# Fitting a minibinder to ribosomal protein uL24

Large ribosomal subunit protein uL24 presents a surface rich in lysine and other polar residues. Such side chains are flexible and well solvated, so a binder has to repay the cost of holding them still and displacing their water. Here a 75-residue minibinder faces that problem through a ranked series of variants.

Target sequence: MAKIKKGDQVIVIAGKEKGKQGTVLSVSEDRVKVEGLNLVKKHQKPNRVTGAEGGIVTQEASLHISNVAVFNATTQKADRVGYQVDENGAKTRVYKSNGESVAVAK

Starting binder sequence: GPRYMPKEEVEKFFGLDITVVDRFLDDEGYWVLEFRVVSGTMISDDKVDEFYEYYENVVGVLVSDDGLYEVFVKN

Structure prediction before any mutation:
């Protein structure tokens, strides 16, 4: 199965954000951040290298990947992603339910 | 190796028992300890600030409104 990538449209399938959708901002190990979802306060120190301001900021907390699924806008349902090999031998991500190519958000 | 904030250090500092929910490496390369307080007591913002000022290697603490905490430690 293909893994969730940055830019995928996903829907939350478990937890307090269940039923909400958004675009994946980042993926790390078994965690994803989804734009606008799971917003929390973060108490942070100033960091001159990254430019981070000190104090309290609002940001997306990560969600465990088991709590999200790729969203298929054609079927309007959560879906899984597989691969299809094209005529040039390149892998293309496709929705498992209908075989359509996975839409890449903005 | 991974350098998560030890559970025991958190418990000693706050005087609270915690349940570790997860340990992971975040997308910025920080080691994260994710926990909840067993009693359900919410840690005040002032105490959270005291915590990360006390530990030089802590770069931040994430606080959710449902009582989930994440402590971010630099390598």
């Amino acid at each position: 199965m293909a893994k969730i990538k940055k830019g995928d449209q996903v829907i939350v399938i478990a937890g307090k954000e269940k039923g909400k959708q958004g675009t994946v901002l980042s993926v790390s190990e078994d965690r994803v951040k989804v734009e606008g979802l799971n917003l929390v306060k973060k108490h942070q120190k100033p960091n001159r290298v990254t430019g981070a301001e000190g104090g309290i900021v609002t940001q997306e907390a990560s969600l465990h990947i088991s709590n999200v699924a790729v969203f298929n806008a054609t079927t309007q349902k959560a879906d899984r992603v597989g691969y299809q090999v094209d005529e040039n031998g390149a892998k293309t991500r496709v929705y498992k339910s209908n075989g359509e190519s996975v839409a890449v958000a903005k | 190796g991974p350098r998560y904030m030890p559970k025991e250090e958190v418990e000693k500092f706050f005087g609270l028992d915690i349940t570790v929910v997860d340990r992971f490496l975040d997308d910025e390369g920080y080691w994260v300890l994710e926990f909840r307080v067993v009693s359900g007591t919410m840690i005040s913002d002032d105490k959270v600030d005291e915590f990360y000022e006390y530990y030089e290697n802590v770069v931040g603490v994430l606080v959710s409104d449902d009582g989930l905490y994440e402590v971010f430690v630099k390598n």

All structures and outcomes here are computed, with each verdict coming from a predicted interface and none from an experiment. Each variant is compared with the parent sequence, meaning the best design up to that point. Every swap is in the binder.

## The binder's sheet and the loop before strand 3

What does Phe72→Tyr do in strand 4?

Result: Predicted binding is reduced. Phe72 rests against target Lys42, whereas the tyrosine variant cannot be placed reliably on the target. The added hydroxyl may be awkward beside the lysine's hydrocarbon stem, but there is no dependable structure to confirm this.

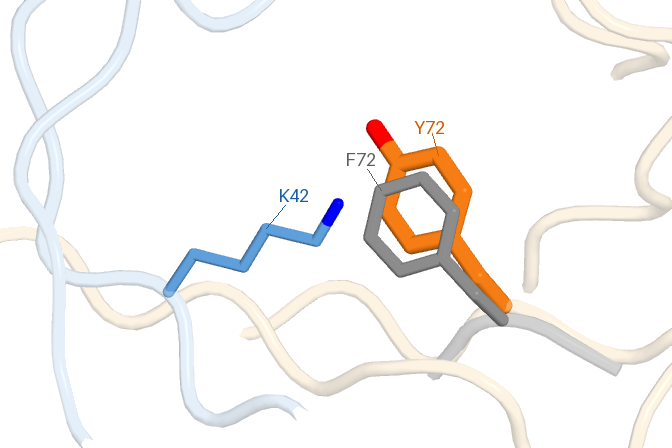
Phe72→Tyr beside target Lys42, with the old side chain in gray, the new one in orange and the target in blue. The close-ups each come from a single predicted structure, whose polar contacts are dashed; some don't hold up in repeat predictions, and the text doesn't count them.

How does Leu25→Arg fare in strand 1?

Result: Predicted binding is essentially unchanged, and the parent sequence stays. Leucine and arginine both only graze target Ser28 and Glu29, and the new positive charge forms no salt bridge with the glutamate.

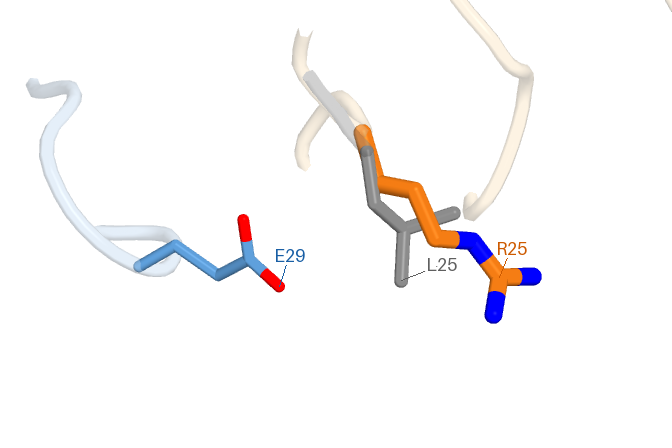
Leu25→Arg, shown with target Glu29.

What follows from Val59→Asn in strand 3?

Result: The modelled interaction gets stronger, and this variant becomes the parent sequence. Asn59 keeps valine's main-chain hydrogen bond with target Lys45 and adds a hydrogen bond to target Lys42. An amide can accept a bond from lysine where valine's side chain cannot, which plausibly explains the gain.

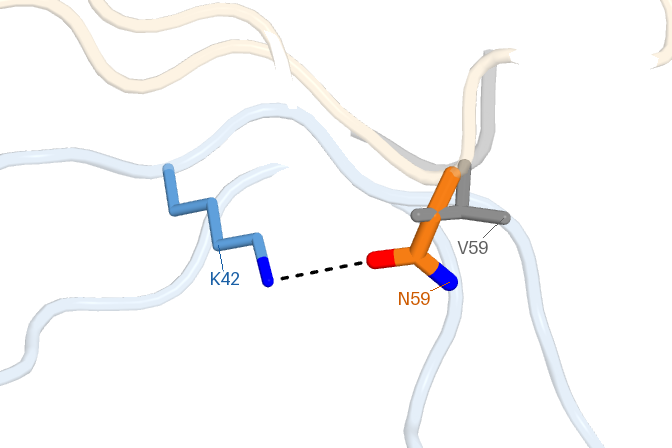
Val59→Asn, shown with target Lys42.

What happens when the loop swap Glu56→Trp accompanies Phe72→Tyr?

Result: The pair scores below the parent sequence. Position 56 only brushes target Lys45 with either side chain. Tyr72 fails to keep phenylalanine's contact with target Lys42, and binder Asn59 loses its bonds to target Lys42 and Lys45. Tyrosine was already disfavored alone, so it may account for the drop; tryptophan's share is unknown.

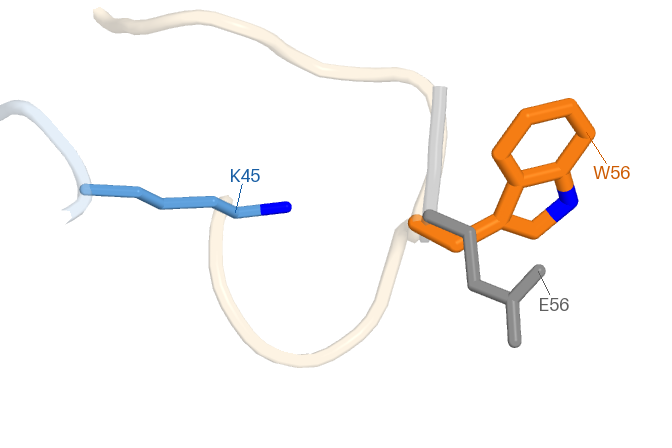
Glu56→Trp, shown with target Lys45.

What does Glu56→Arg do by itself?

Result: Predicted affinity falls sharply, and the calculation finds no reliable arrangement for the complex. Glu56 makes only glancing contact with target Lys45, so direct contacts do not explain so large a loss. Reversing a negative charge near a lysine-rich surface may introduce longer-range repulsion.

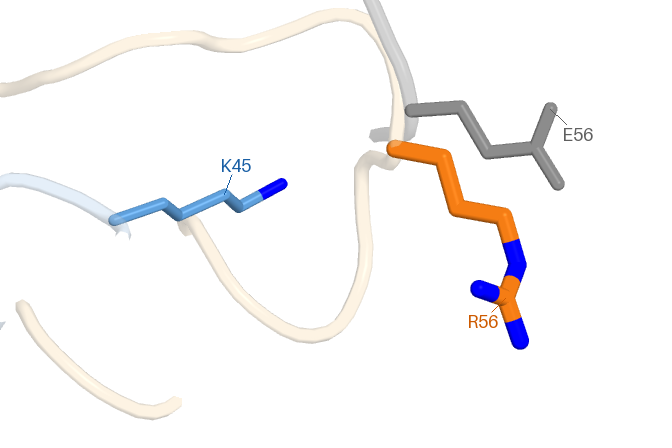
Glu56→Arg, shown with target Lys45.

What comes of adding a side chain to strand 3 with Gly60→Asn?

Result: Predicted binding is improved, and Asn60 joins Asn59 in the parent sequence. Glycine hardly reaches target Lys42, His43 and Gln44, while asparagine lies against Lys42 and Gln44. Binder Asp45 also gains contact with target Ile56, and binder Val63 with target His43. The added packing appears to outweigh the hydrogen bonds lost, from Asp45 to target His43 and from Asn59 to target Lys42 and Lys45.

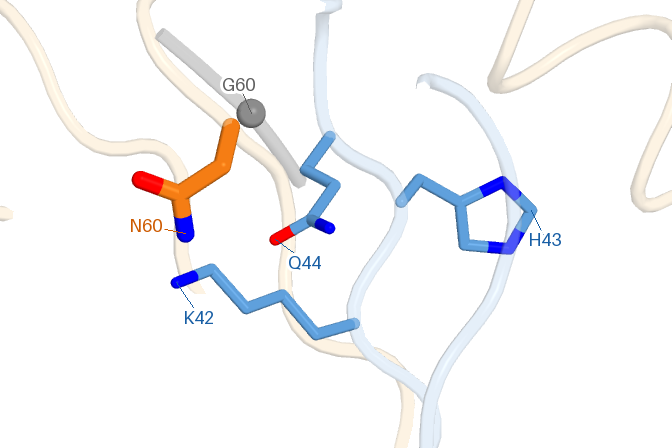
Gly60→Asn, shown with target Lys42, His43 and Gln44.

## Helix 2 and the strands

How does Leu25→Arg fare together with Tyr52→Val in helix 2?

Result: This variant scores above the parent sequence, and both swaps are carried forward. Position 25 still only skims target Ser28. Val52 keeps tyrosine's packing against target His43 and Lys45 and its backbone hydrogen bond to Lys45, but gives up the contacts with target Gln44. Since Arg25 made little difference earlier, valine is the likelier contributor, although it is not tested alone and the contacts do not explain the gain.

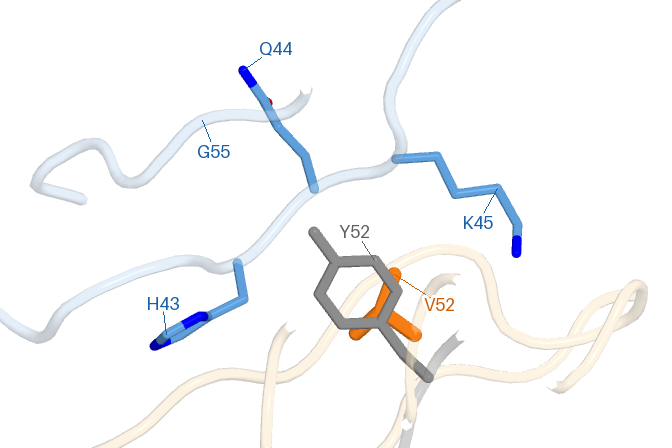
Tyr52→Val, shown with target His43, Gln44, Lys45 and Gly55.

What is the effect of Val63→Leu in strand 3 with Glu70→Lys in strand 4?

Result: The modelled interaction gets much weaker. Leu63 retains the main-chain bond with target Lys41, but its packing moves from target His43 to Lys41. Lys70 loses glutamate's salt bridge to target Arg31, and binder Asp22 and Phe24 also let go of that arginine. Binder Asp27 loses its hydrogen bond to target Ser26, while binder Asp65 approaches the like-charged target Glu17. Charge reversal beside Arg31 is a plausible cause, though neither swap is isolated.

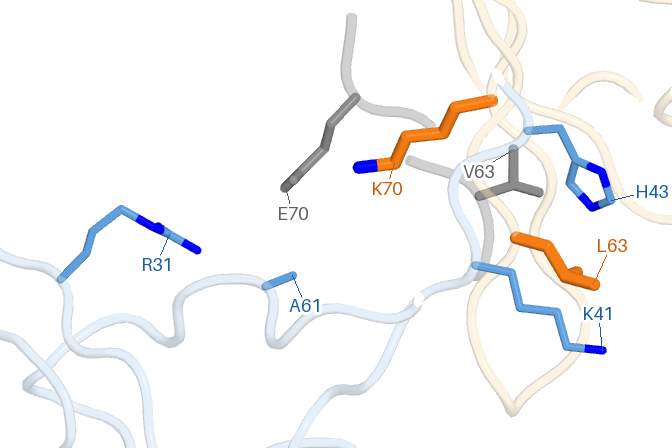
Val63→Leu and Glu70→Lys, shown with target Arg31, Lys41, His43 and Ala61.

What about Asp22→Glu in strand 1 with Val63→Phe?

Result: Predicted affinity falls. The longer acid still pairs with target Arg31, and binder Ser64 gains a hydrogen bond to target Lys16. Phe63 keeps the main-chain bond but, like leucine, leans on target Lys41 instead of His43. Larger residues may fit poorly at position 63, although both examples come with a second swap.

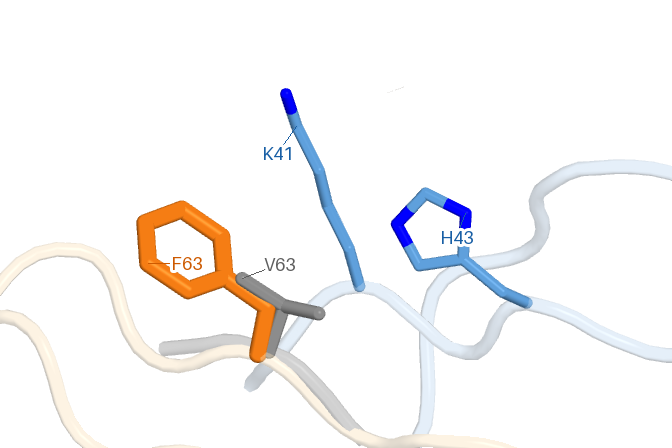
Val63→Phe, shown with target Lys41 and His43.

How do Asp49→Met in helix 2 and Val61→Ile in strand 3 compare with the parent sequence?

Result: The variant scores about level with it, and neither swap is kept. Met49 replaces a hydrogen bond to target His43 with packing against His43 and Gln44, while binder Asp45 picks up a hydrogen bond to that histidine, perhaps in compensation. Ile61 preserves the main-chain pairing with His43.

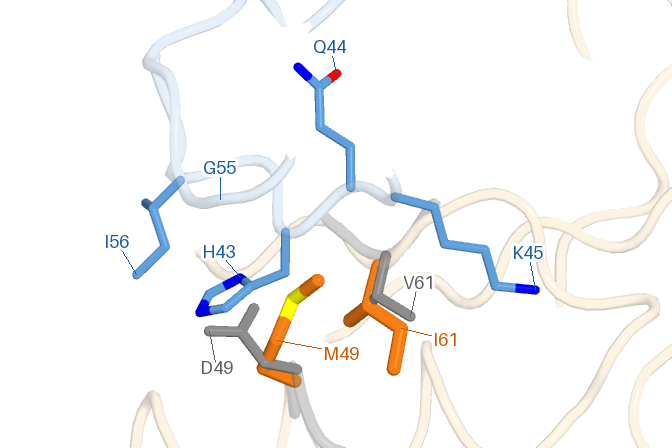
Asp49→Met and Val61→Ile, shown with target His43, Gln44, Lys45, Gly55 and Ile56.

## The loops and strand 1

What does the loop swap Val58→Glu do?

Result: It is disfavored by the calculation. Val58 bonds to target Lys45 through its backbone, whereas Glu58 has no lasting target contact, and the backbone of binder Asn57 bonds to the lysine instead. The loop may rearrange, which would show why an acid placed near a lysine need not yield a salt bridge.

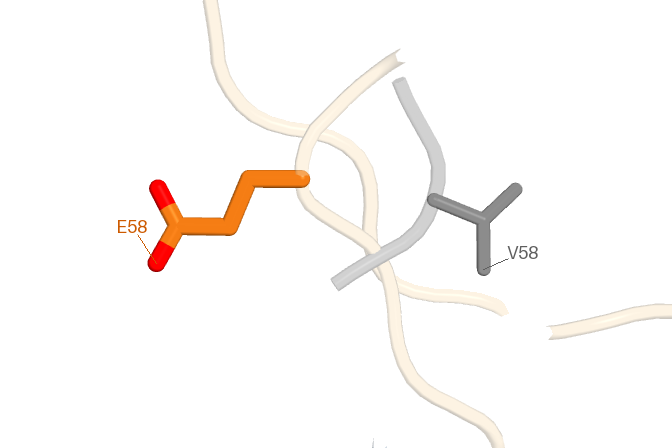
Val58→Glu, with the parent binder overlaid on the variant's pose.

What happens with Asp26→Glu in strand 1 and Asp49→Ser in helix 2?

Result: Predicted binding is greatly reduced. Ser49 still hydrogen-bonds to target His43, but Glu26 loses aspartate's faint contact with target Ser28. Binder Asp22 parts from target Arg31 and binder Asp27 from target Ser26, although binder Glu28 gains a salt bridge to target Lys33. The pattern suggests a shift of strand 1 and its loop, without establishing which swap is responsible.

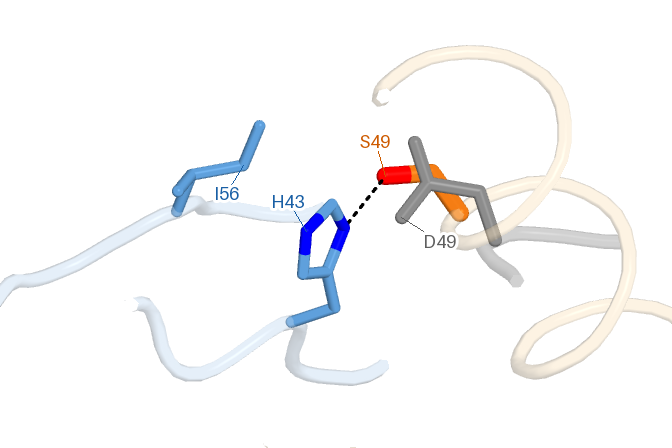
Asp49→Ser, shown with target His43 and Ile56.

What follows when Asp22→Asn turns an acid into an amide?

Result: The variant scores far below the parent sequence. The salt bridge to target Arg31 disappears, and Asn22 finds no stable partner. Binder Asp27 also loses its packing against target Ser26 and its salt bridge to target Lys33, and binder Val63 leaves target His43. Because the two side chains are similar in size, the negative charge is probably what matters.

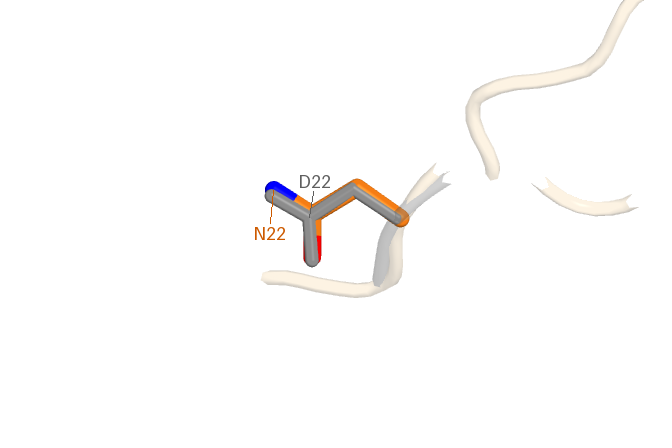
Asp22→Asn, with the parent binder overlaid on the variant's pose.

How does the loop swap Asp27→Thr fare alongside Asp49→Met?

Result: Predicted affinity falls steeply. Thr27 touches target Ser26, Val27 and Ser28, but lacks aspartate's hydrogen bond to Ser26 and salt bridge to target Lys33. Met49 again lies against target His43 and Gln44, and binder Asp45 trades packing for a hydrogen bond with His43. Methionine was tolerated in an earlier pair, so suspicion falls on the loss of Asp27, though that swap is not tested alone.

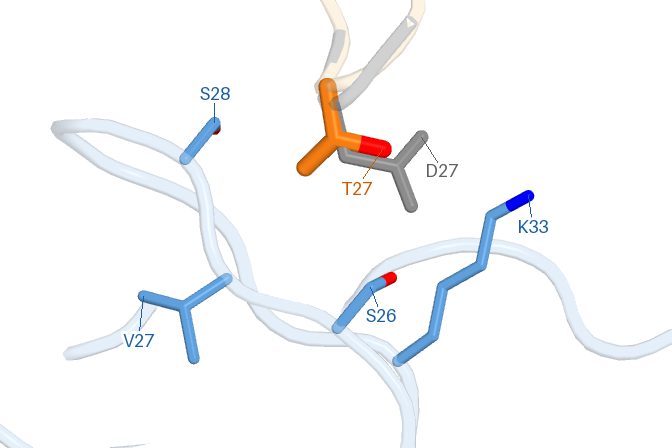
Asp27→Thr, shown with target Ser26, Val27, Ser28 and Lys33.

## Along the target from Val40 to Lys45

What does Val48→Tyr do in helix 2?

Result: The calculation strongly disfavors it. Both side chains sit against target His43, and binder Leu62 even gains contact with target Gln59, so the contacts offer no clear explanation. A large ring may be hard to accommodate where compact valine fits.

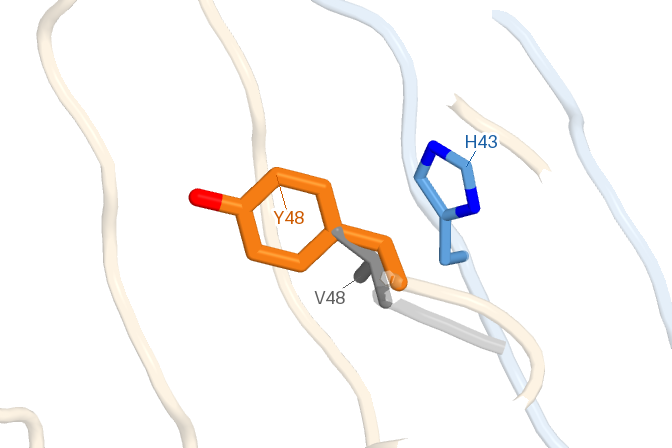
Val48→Tyr, shown with target His43.

What is the effect of Leu62→Tyr in strand 3?

Result: Predicted affinity holds roughly steady, and leucine stays. Tyrosine keeps the contacts with target Val40, Lys42 and Ala61 and also reaches target Gln59. This position seems to have room for a ring, but the extra contact brings no clear benefit.

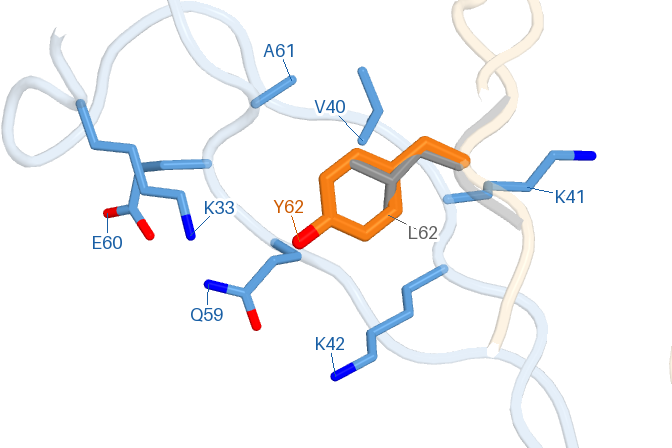
Leu62→Tyr, shown with target residues including Val40, Lys42, Gln59 and Ala61.

What comes of Phe24→Leu in strand 1 with the loop swap Val58→Ile?

Result: The modelled interaction becomes far weaker. Ile58 keeps the backbone bond to target Lys45, but Leu24 loses phenylalanine's packing against target Arg31. Binder Asp22 also separates from Arg31, and binder Asp27 from target Ser26. A flat aromatic face may support arginine in a way leucine cannot, though a contribution from Ile58 is not excluded.

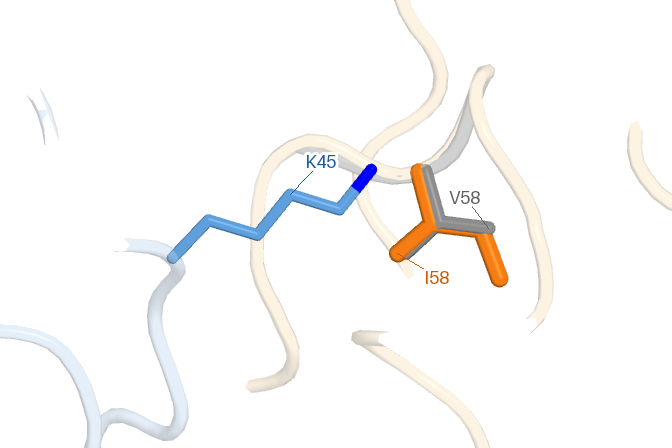
Val58→Ile near target Lys45, with the parent binder overlaid on the variant's pose.

How do Asp45→Ser and Val48→His fare together in helix 2?

Result: Predicted binding is sharply reduced, and the complex has no trustworthy modelled arrangement. In the parent sequence, Asp45 forms a salt bridge with target Lys41 and touches target His43 and Ile56, while Val48 rests on His43. Lost charge, a bulkier and more polar residue at position 48, or both could be responsible.

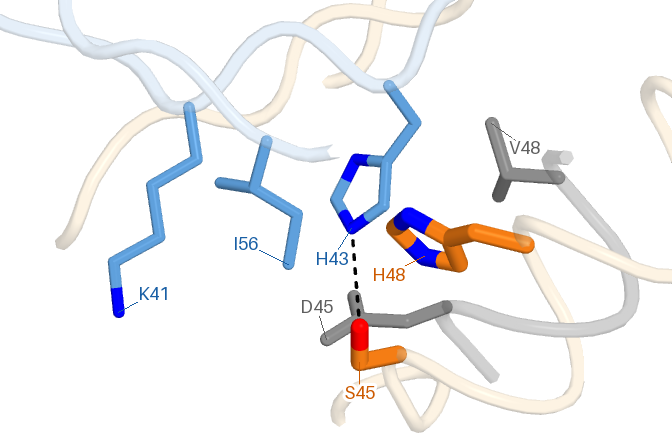
Asp45→Ser and Val48→His, shown with target Lys41, His43 and Ile56.

## The whole interface

The best design carries Leu25→Arg, Tyr52→Val, Val59→Asn and Gly60→Asn. It scores far above the starting sequence, and its interface is predicted with confidence.

Best binder sequence: GPRYMPKEEVEKFFGLDITVVDRFRDDEGYWVLEFRVVSGTMISDDKVDEFVEYYENVNNVLVSDDGLYEVFVKN

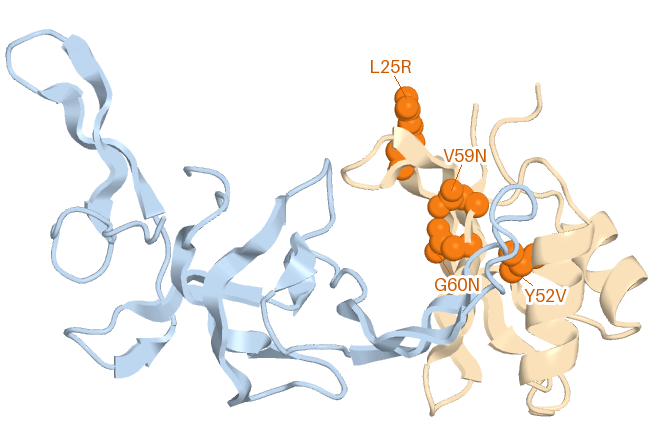
The whole complex, with the target in pale blue, the binder in pale orange and side chains that differ from the start as orange spheres.

The predictions favor a binder that pairs with the target's strand and meets the surrounding positive charges with well-placed acids. Binder Val61 and Val63 make main-chain bonds to target His43 and Lys41, while the backbones of binder Val52, Tyr55 and Val58 hold target Lys45. Binder Asp22, Glu34 and Glu70 gather around target Arg31, with the ring of Phe24 alongside. Binder Asp27, Asp45 and Asp66 pair with target Lys33, Lys41 and Lys16, respectively. Among these acids, the evidence is most direct for Asp22.

Near target His43, the calculations lean toward compact valines at binder positions 48, 52 and 63, although only position 48 is tested alone. Near target Lys42, they favor phenylalanine at 72 and asparagine at 60, and accept leucine or tyrosine at 62. Asparagine is also favored at 59 when introduced, but its hydrogen bonds do not persist in the best design.

The predictions argue against neutralizing Asp22, or placing arginine at 56, glutamate at 58, or tyrosine at 48 or 72. Paired swaps add more tentative warnings against losing the ring at 24 or the acids at 27, 45 and 70.